Let's begin with the surface our binder covers, on a START domain-containing protein from Acanthamoeba castellanii. On one side, a helix presents leucine and valine beside an arginine. On the other, loops offer a tryptophan, a tyrosine and an asparagine.

Here is the target: MWGGFRRQSRHPDSHHHHPPPPPPTTPNNGRQLPLTARKSLKDAEPQNAEAIKKLEAATGTTGWTFEADGAAIHEALKNDGNLVGRVINQTLSGLVDNIIKLCKKDEMYKEAFVEKITAKKIKFVVTSEGPAYCPGETSFPEGVLLVTIHQEKPWVNVNQTGNKIESQL

And here is our starting minibinder, 63 residues long: EDESAMLFNIPAAKTEEEIEEAAKKRLEEYLEHLKKKGEGGKLSKDNQEFLLQLIKDSIKSKQ

This is the structural model for those sequences.
């Protein structure tokens, strides 16, 4: 009927020498992070949602989503997990404020912005490349508004995020 | 030098006044560190205000 063995052998050390694999996605994933970072990310969610609603109102659009590599930002903050959500929210709020200013400047800038970001998505990622004293740099791969944050000082000049969007349209 | 530790690895403080003083001192020390590296002026005034708030929040979280 069924085999005469239950479990056979243990590989005593085969899996203990490696950290668990990273989570496979870019969403705010709290499974791997310490509780302090997970709570910080969760506490920031309402404020991030408010920033997205402001963006939607200013552009006359709906359906925008936001995601950030919270694990990478936590690592860049050197285990001060309580700051992860604050840095993310301030970066997003700064970006949105600068987009609002752009939309108010001229209707043509608003239209160009909406046409450029076809995915209606903002995504934060982290890099080790480039100068460390720059705010997160904007780009538009596949219609996503990508913000690339330098790992050394992820808090640097975050209120200037998106200042280059006007020239990039 | 670990600049994140310069800013955020701070002993706890008990009162809002003590927190404010400790955070301001740490920010001033960090700005002087940047000046000595030839990187004075790299942080905008708005960023310095945000950083002050981050330091204060870090101190409060250690109570």
């Amino acid at each position: 009927m069924w085999g005469g063995f239950r479990r056979q052998s243990r590989h005593p050390d085969s899996h203990h020498h490696h950290p668990p694999p990273p989570p496979p996605t870019t969403p705010n994933n709290g499974r791997q992070l310490p509780l302090t970072a997970r709570k910080s990310l969760k506490d920031a969610e309402p404020q991030n949602a408010e920033a997205i609603k402001k963006l939607e109102a200013a552009t006359g659009t709906t359906g925008w989503t936001f995601e950030a590599d919270g694990a990478a930002i936590h690592e860049a903050l050197k285990n001060d997990g309580n700051l992860v959500g604050r840095v993310i929210n301030q970066t997003l709020s700064g970006l949105v404020d600068n987009i609002i200013k752009l939309c108010k400047k001229d209707e043509m800038y608003k239209e160009a912005f909406v046409e450029k970001i076809t995915a209606k998505k903002i995504k934060f990622v982290v890099t080790s490349e480039g100068p460390a004293y720059c705010p997160g740099e904007t780009s538009f791969p596949e219609g996503v508004l990508l913000v690339t944050i330098h790992q050394e000082k992820p808090w640097v000049n975050v209120n200037q995020t998106g200042n280059k969007i006007e020239s990039q349209l | 030098e670990d600049e994140s530790a310069m800013l955020f690895n701070i002993p706890a403080a008990k009162t809002e006044e003590e927190i404010e003083e400790a955070a301001k001192k740490r920010l001033e020390e960090y700005l002087e560190h940047l000046k000595k590296k030839g990187e004075g002026g790299k942080l905008s005034k708005d960023n310095q205000e945000f950083l002050l708030q981050l330091i204060k929040d870090s101190i409060k979280s250690k109570q």

The binder's first two helices and long third helix surround the target's Trp155. That third helix also follows the target's Leu83, Arg86 and Val87, while the loop before it meets the target's Tyr133 and Asn157.

Every structure here is computed, and every verdict on binding comes from scoring those predicted interfaces, with nothing measured. Each design mutates the best binder so far, which I'll call the working design.

## Design 1: positions 8 and 47

If we apply p.Phe8Val + p.Asn47Asp, predicted binding drops sharply. The binder's Phe8 rested against the target's Leu83 and Trp155, and its Asn47 hydrogen-bonded to the backbone of Trp155 and Asn157. Valine has less reach, and aspartate's side chain cannot donate a hydrogen bond. Either could matter, but the model cannot place this variant reliably.

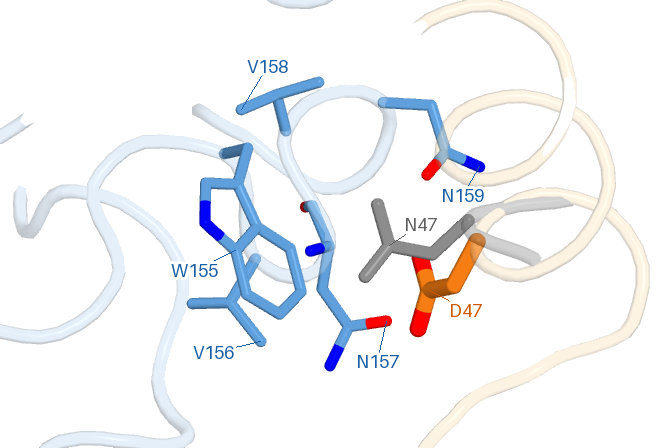
Here p.Asn47Asp is overlaid on the earlier pose near Trp155 and Asn157, with the old side chain gray, the new one orange and target residues blue. Each close-up shows one of several predicted models, with close polar atoms joined by dashes; the text counts only contacts that most of the models share.

## Design 2: positions 2 and 53

For p.Asp2Ser + p.Gln53Glu, computed affinity is a large improvement over the working design. Near the binder's N-terminus, Ser2 settles against the target's Lys78, which aspartate only grazed. In the third helix, Gln53 had no steady partner, while Glu53 brings a negative charge just within reach of the target's Arg86. The binder's Ser4 also gains a hydrogen bond to Trp155. We can't divide the credit, and both mutations go forward.

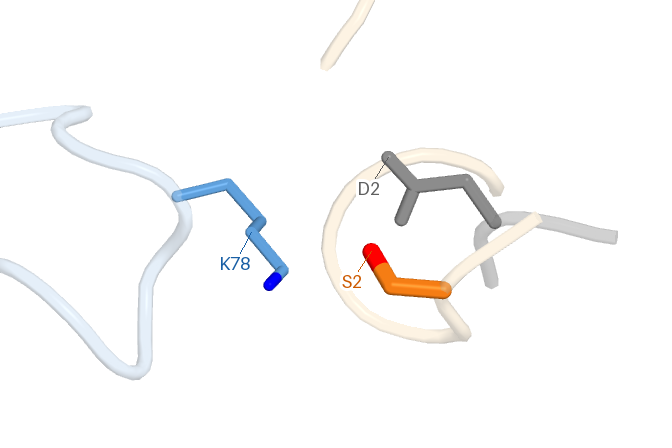
We see p.Asp2Ser beside the target's Lys78.

## Design 3: position 57

With p.Asp57Leu in place, the target is predicted to be engaged better. The third helix gives up Asp57's salt bridge to the target's Arg86, and leucine lies against Asn82 and Leu83. Meanwhile the binder's Glu53 takes over the salt bridge. The likely benefit is added hydrophobic contact with the arginine still paired. We keep Leu57.

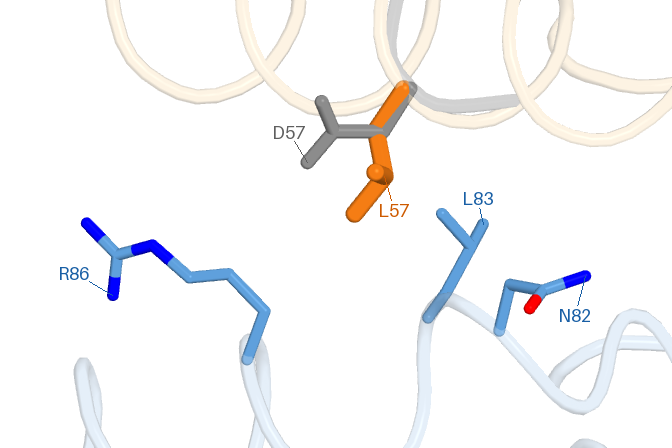
This is p.Asp57Leu among the target's Asn82, Leu83 and Arg86.

## Design 4: positions 44, 53 and 61

By the model's reckoning, p.Ser44Asp + p.Glu53Ala + p.Ser61Glu makes a much weaker binder. Asp44, in the loop, loses serine's hydrogen bonds to the target's Asn157, and Ala53 cannot pair with Arg86. Near the C-terminus, Glu61 finds backbone hydrogen bonds but sits close to the target's Asp80, a like charge. Any of these could contribute.

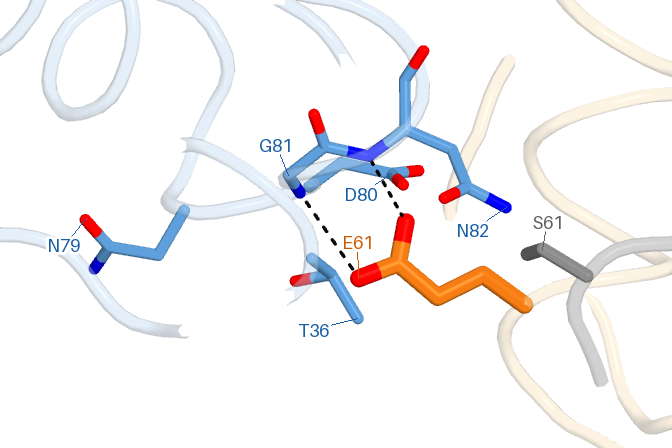
Here p.Ser61Glu appears with the target's Asp80, Gly81 and Asn82.

## Design 5: positions 4, 30 and 54

Apply p.Ser4Ala + p.Tyr30Phe + p.Leu54Glu, and expected binding falls steeply, with no trustworthy placement on the target. The binder's Ser4 and Tyr30 both contacted Trp155, and each loses a hydroxyl. Leu54 sat against the target's Leu83 and Val87, where burying a charge should be costly, though that mutation isn't isolated.

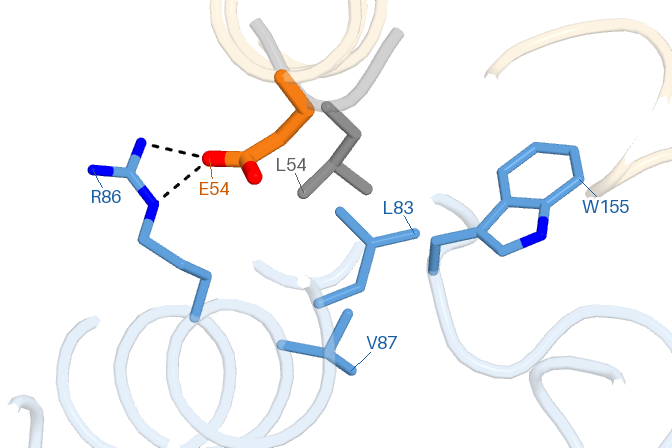
We see p.Leu54Glu with the target's Leu83, Arg86, Val87 and Trp155.

## Design 6: positions 30, 39 and 44

For p.Tyr30Trp + p.Glu39Leu + p.Ser44Thr, predicted affinity is far below the working design's. The binder's Trp30 still touches the target's Trp155. In the loop, Leu39 stays against Tyr133 without glutamate's hydrogen bond, and Thr44 keeps only the backbone bond to Asn157. Those lost polar contacts are plausible causes.

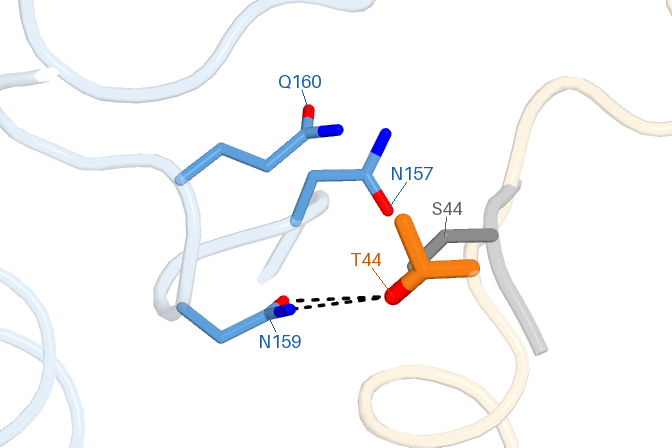
This is p.Ser44Thr near the target's Asn157, Asn159 and Gln160.

## Design 7: position 47

With p.Asn47Asp alone, the modelled target is engaged far less well. The binder shifts to another pose, where Asp47 leaves the backbone of the target's Trp155 and Asn157 and forms a salt bridge with Arg86. This suggests the neutral amide helps hold the third helix in position.

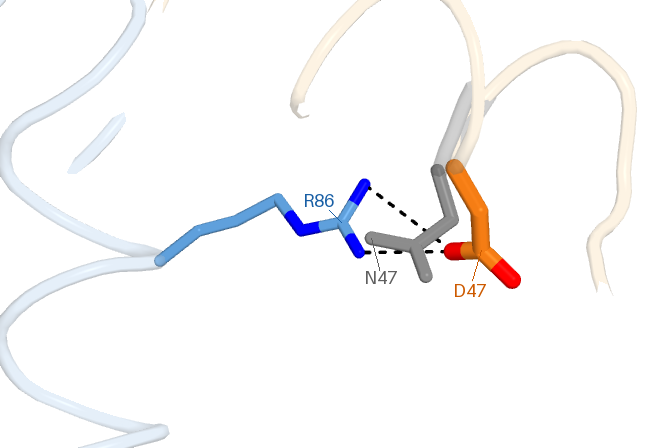
Here p.Asn47Asp appears with the target's Arg86, the earlier binder overlaid on this design's pose.

## Design 8: positions 47, 51 and 53

The model rates p.Asn47Asp + p.Leu51Val + p.Glu53Asp about as good a binder as the working design. This time Asp47 stays by the target's Val156 and bonds to the backbone of Asn157. The smaller Val51 still touches Trp155, and Asp53 still pairs with Arg86. So aspartate at 47 can be tolerated, though the contacts don't explain why. We carry none of these forward.

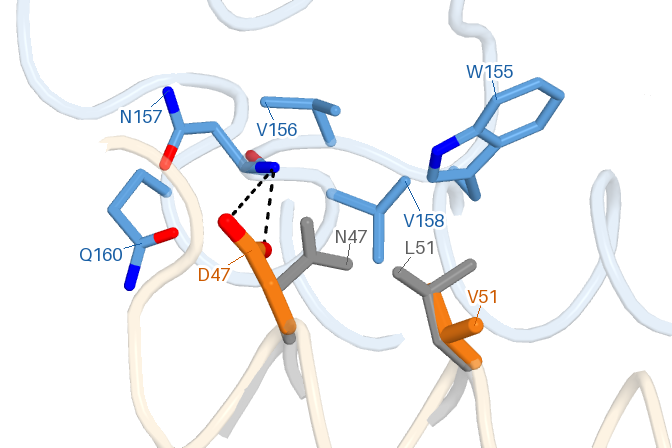
We see p.Asn47Asp + p.Leu51Val by the target's Trp155, Val156 and Asn157.

## Design 9: positions 50, 53 and 58

If we introduce p.Phe50His + p.Glu53Asp + p.Ser58Gly, predicted binding goes down a long way. Asp53 retains the salt bridge, but the more polar His50 loses phenylalanine's contact with the target's Arg86 and Val87, leaning toward Gln90 and Asn159. Gly58 drops serine's hydrogen bond to Asp80 and may loosen the third helix. I suspect packing and helix stability.

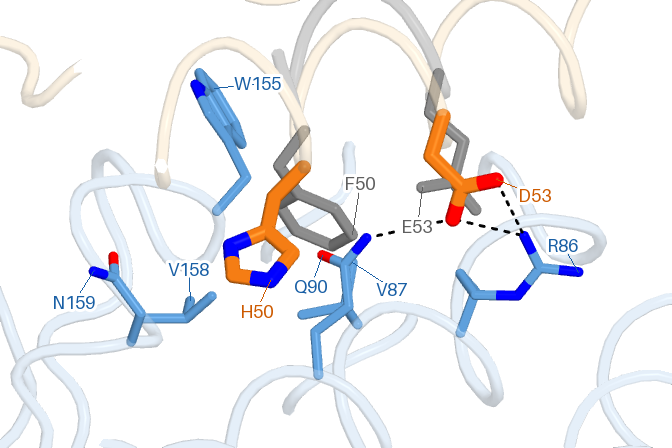
This is p.Phe50His + p.Glu53Asp near the target's Arg86, Val87 and Gln90.

## Design 10: position 43

For p.Leu43Phe, computed affinity declines sharply. Leucine in the binder's loop touched the target's Trp155, and phenylalanine reaches Tyr133 and Val156 as well. However, the binder's Ser4 and Asp46 lose hydrogen bonds to Trp155 and Asn159. Perhaps the bulkier ring disturbs the surrounding fit.

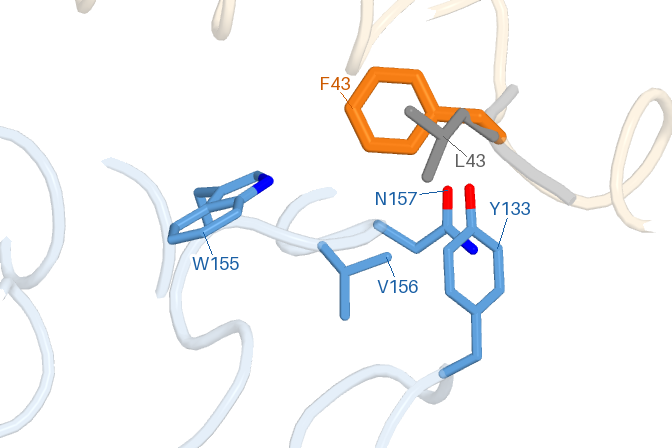
Here p.Leu43Phe sits among the target's Tyr133, Trp155 and Val156.

## Design 11: position 53

With p.Glu53Arg in place, predicted engagement is worse. The salt bridge to the target's Arg86 disappears, and the binder's new arginine only brushes Gln90. This mutation stands alone, so it supports the idea that an acid suits this spot.

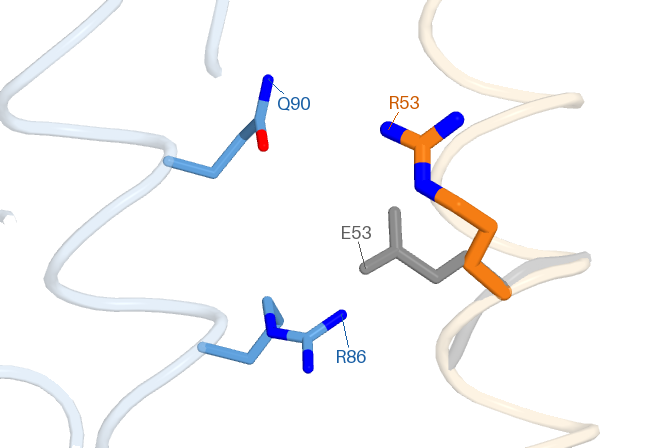
We see p.Glu53Arg with the target's Arg86 and Gln90.

## Design 12: positions 24, 39 and 58

By the model's reckoning, p.Lys24Glu + p.Glu39Asp + p.Ser58Ala gives a stronger binder. Position 24, in the second helix, makes no steady target contact before or after. The shorter Asp39 preserves the hydrogen bond to the target's Tyr133. Ala58 gives up the bond to Asp80, while neighboring Leu57 gains contact with Arg86. Alanine's preference for helices may help, but the contacts don't single out a cause. All three go forward.

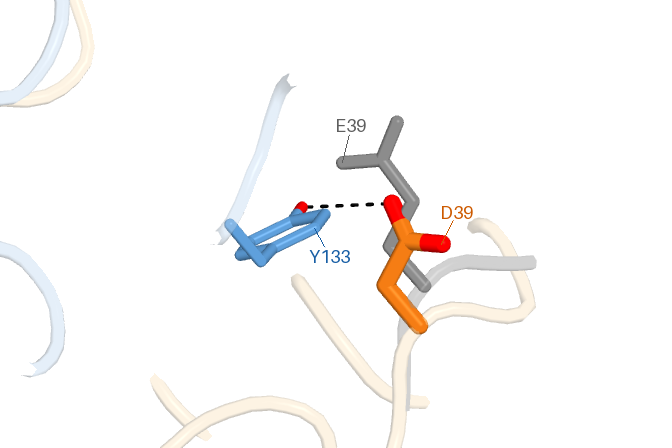
This is p.Glu39Asp beside the target's Tyr133.

## Design 13: position 57

Apply p.Leu57Phe, and expected binding falls far below the updated working design's. The ring touches the target's Asn82 and Arg86 but loses Leu83. The binder's Glu53 also loses its salt bridge, and Leu54 slips off Val87. Phenylalanine is hydrophobic too, so shape seems to be the problem.

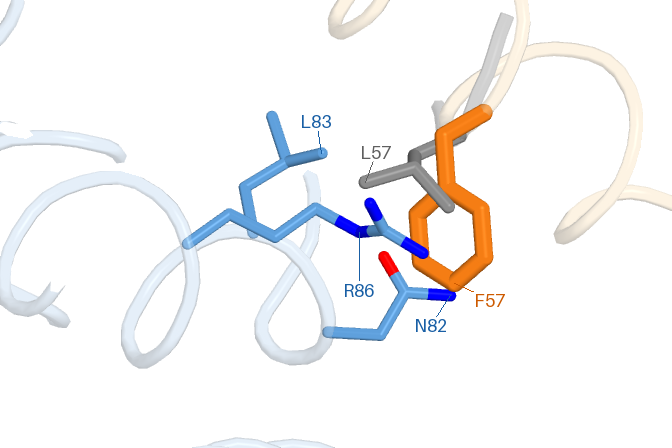
Here p.Leu57Phe appears with the target's Asn82, Leu83 and Arg86.

## Design 14: position 30

For p.Tyr30Ile, predicted affinity suffers a large decline. From the second helix, tyrosine reached the target's Trp155, and isoleucine hardly does. The binder's Phe8 also leaves Trp155, and Asp39 leaves Tyr133. Tyrosine's long ring may support this whole side of the interface.

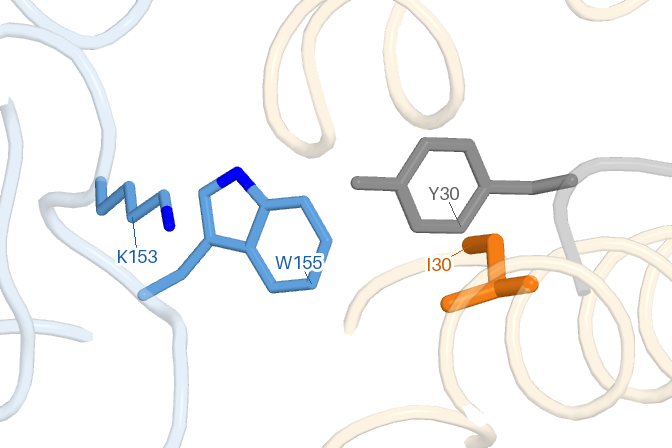
We see p.Tyr30Ile near the target's Lys153 and Trp155.

## Design 15: position 57

With p.Leu57Lys in place, modelled engagement is much poorer. The binder's lysine still lies along the target's Leu83 and Arg86 and adds a backbone hydrogen bond to Asn82. But it brings positive charge beside an arginine and a hydrophobic patch, which probably outweighs that bond.

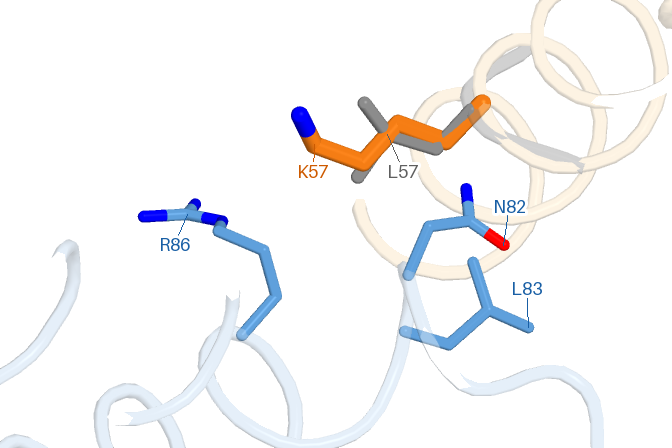
This is p.Leu57Lys among the target's Asn82, Leu83 and Arg86.

## Design 16: position 47

The model expects p.Asn47Tyr to bind far more weakly, and finds no dependable arrangement for the complex. The binder's asparagine fitted against the target's Val156 and the backbone on either side. A large ring probably cannot reproduce that close polar fit.

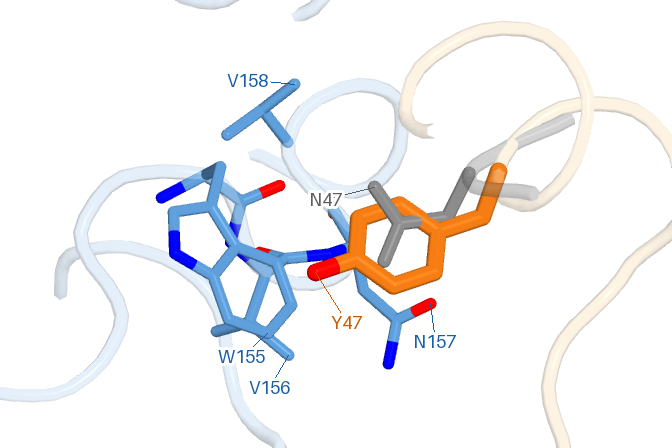
Here p.Asn47Tyr is overlaid on the earlier pose, by the target's Trp155, Val156 and Asn157.

## Design 17: positions 37, 51 and 54

If we apply p.Lys37Tyr + p.Leu51Ile + p.Leu54Asn, predicted binding plunges, and the binder's placement is uncertain. Its Lys37 only skimmed the target's Tyr133, while Leu51 touched Trp155 and Leu54 covered Leu83 and Val87. As in design 5, a polar residue at 54 is a reasonable suspect, again tested in company.

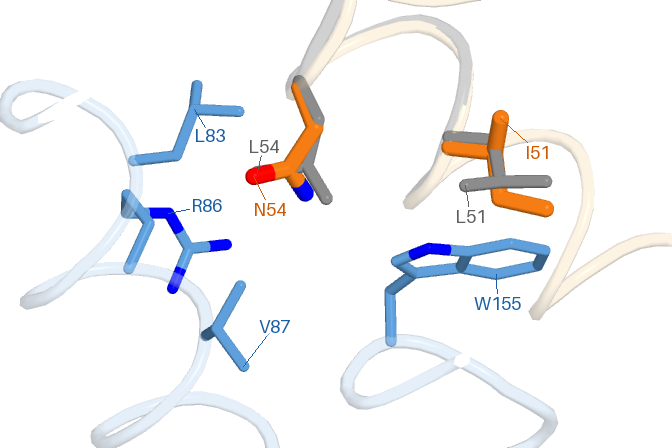
We see p.Leu51Ile + p.Leu54Asn overlaid on the earlier pose, with the target's Leu83, Val87 and Trp155.

## Design 18: positions 43, 46 and 61

For p.Leu43Phe + p.Asp46Asn + p.Ser61Ala, computed affinity is far lower. The binder's Phe43 touches the target's Tyr133 and Val156 but loses Trp155, and nearby Asp39 and Ser44 lose hydrogen bonds. Position 46 remains marginal at Asn159, and Ala61 withdraws from Asn82. Design 10 suggests the phenylalanine could be enough to explain this.

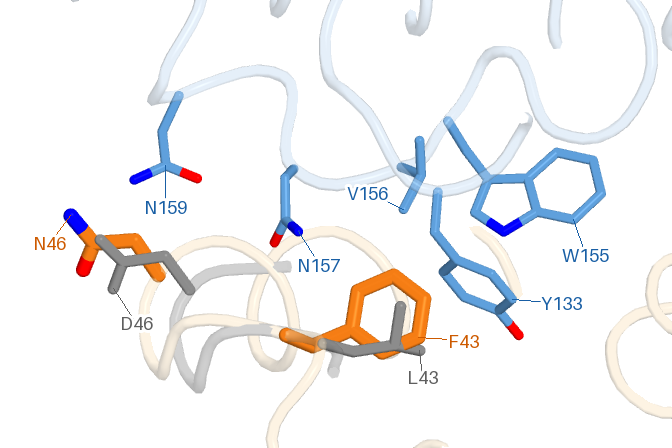
This is p.Leu43Phe + p.Asp46Asn near the target's Tyr133, Trp155 and Asn159.

## Design 19: positions 46 and 47

With p.Asp46Asn + p.Asn47Asp in place, predicted engagement is far worse, with no reliable docking. The swap preserves net charge, but moves the acid from a position that only grazed the target's Asn159 to one facing the backbone of Trp155 and Asn157. Where the charge sits appears to matter.

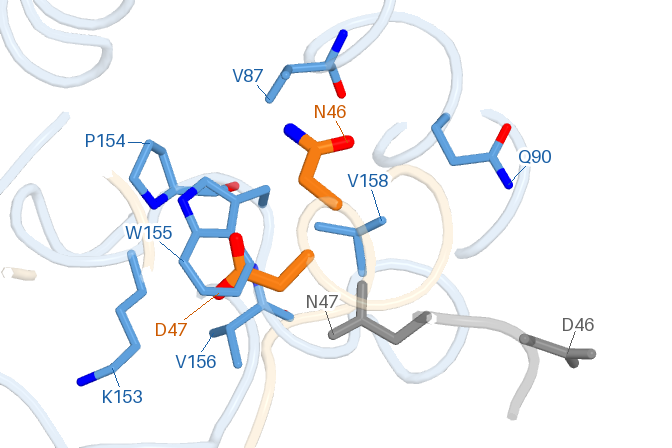
Here p.Asp46Asn + p.Asn47Asp is overlaid on the earlier pose, near the target's Trp155 and Val156.

## What this target asks for

Our best binder is design 12, carrying p.Asp2Ser + p.Lys24Glu + p.Glu39Asp + p.Gln53Glu + p.Asp57Leu + p.Ser58Ala. It is predicted to bind far better than the start, with a confidently modelled interface.

Here is its sequence: ESESAMLFNIPAAKTEEEIEEAAEKRLEEYLEHLKKKGDGGKLSKDNQEFLLELIKLAIKSKQ

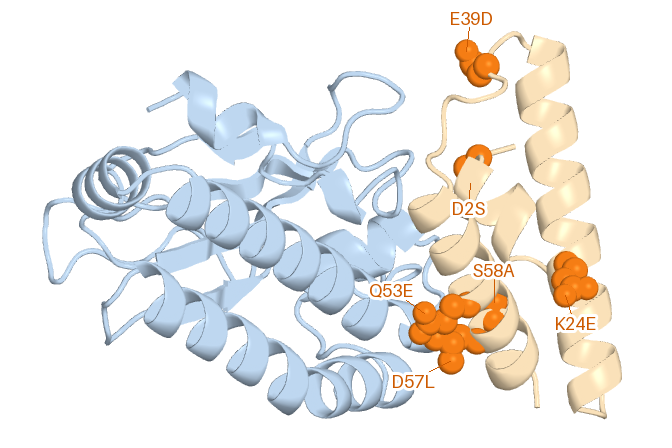
The whole final complex shows the target in pale blue, the binder in pale orange and the changed side chains as orange spheres.

The predictions favor surrounding the target's Trp155 with the binder's Leu7, Phe8, Tyr30, Leu43 and Leu51, with Ser4 supplying a hydrogen bond. Along the target's helix, they favor hydrophobic Phe50, Leu54 and Leu57, plus an acid at 53 for Arg86. At the target's loops, they favor an acid at 39 for Tyr133, serine at 44 for Asn157, and asparagine at 47 for the backbone.

The clearest things to avoid, each tested alone, are isoleucine at 30, phenylalanine at 43, tyrosine at 47, arginine at 53, and phenylalanine or lysine at 57. Aspartate at 47 is risky, holding level in just one combination. Polar residues at 50 and 54 also look unfavorable, though that evidence comes only from combined mutations.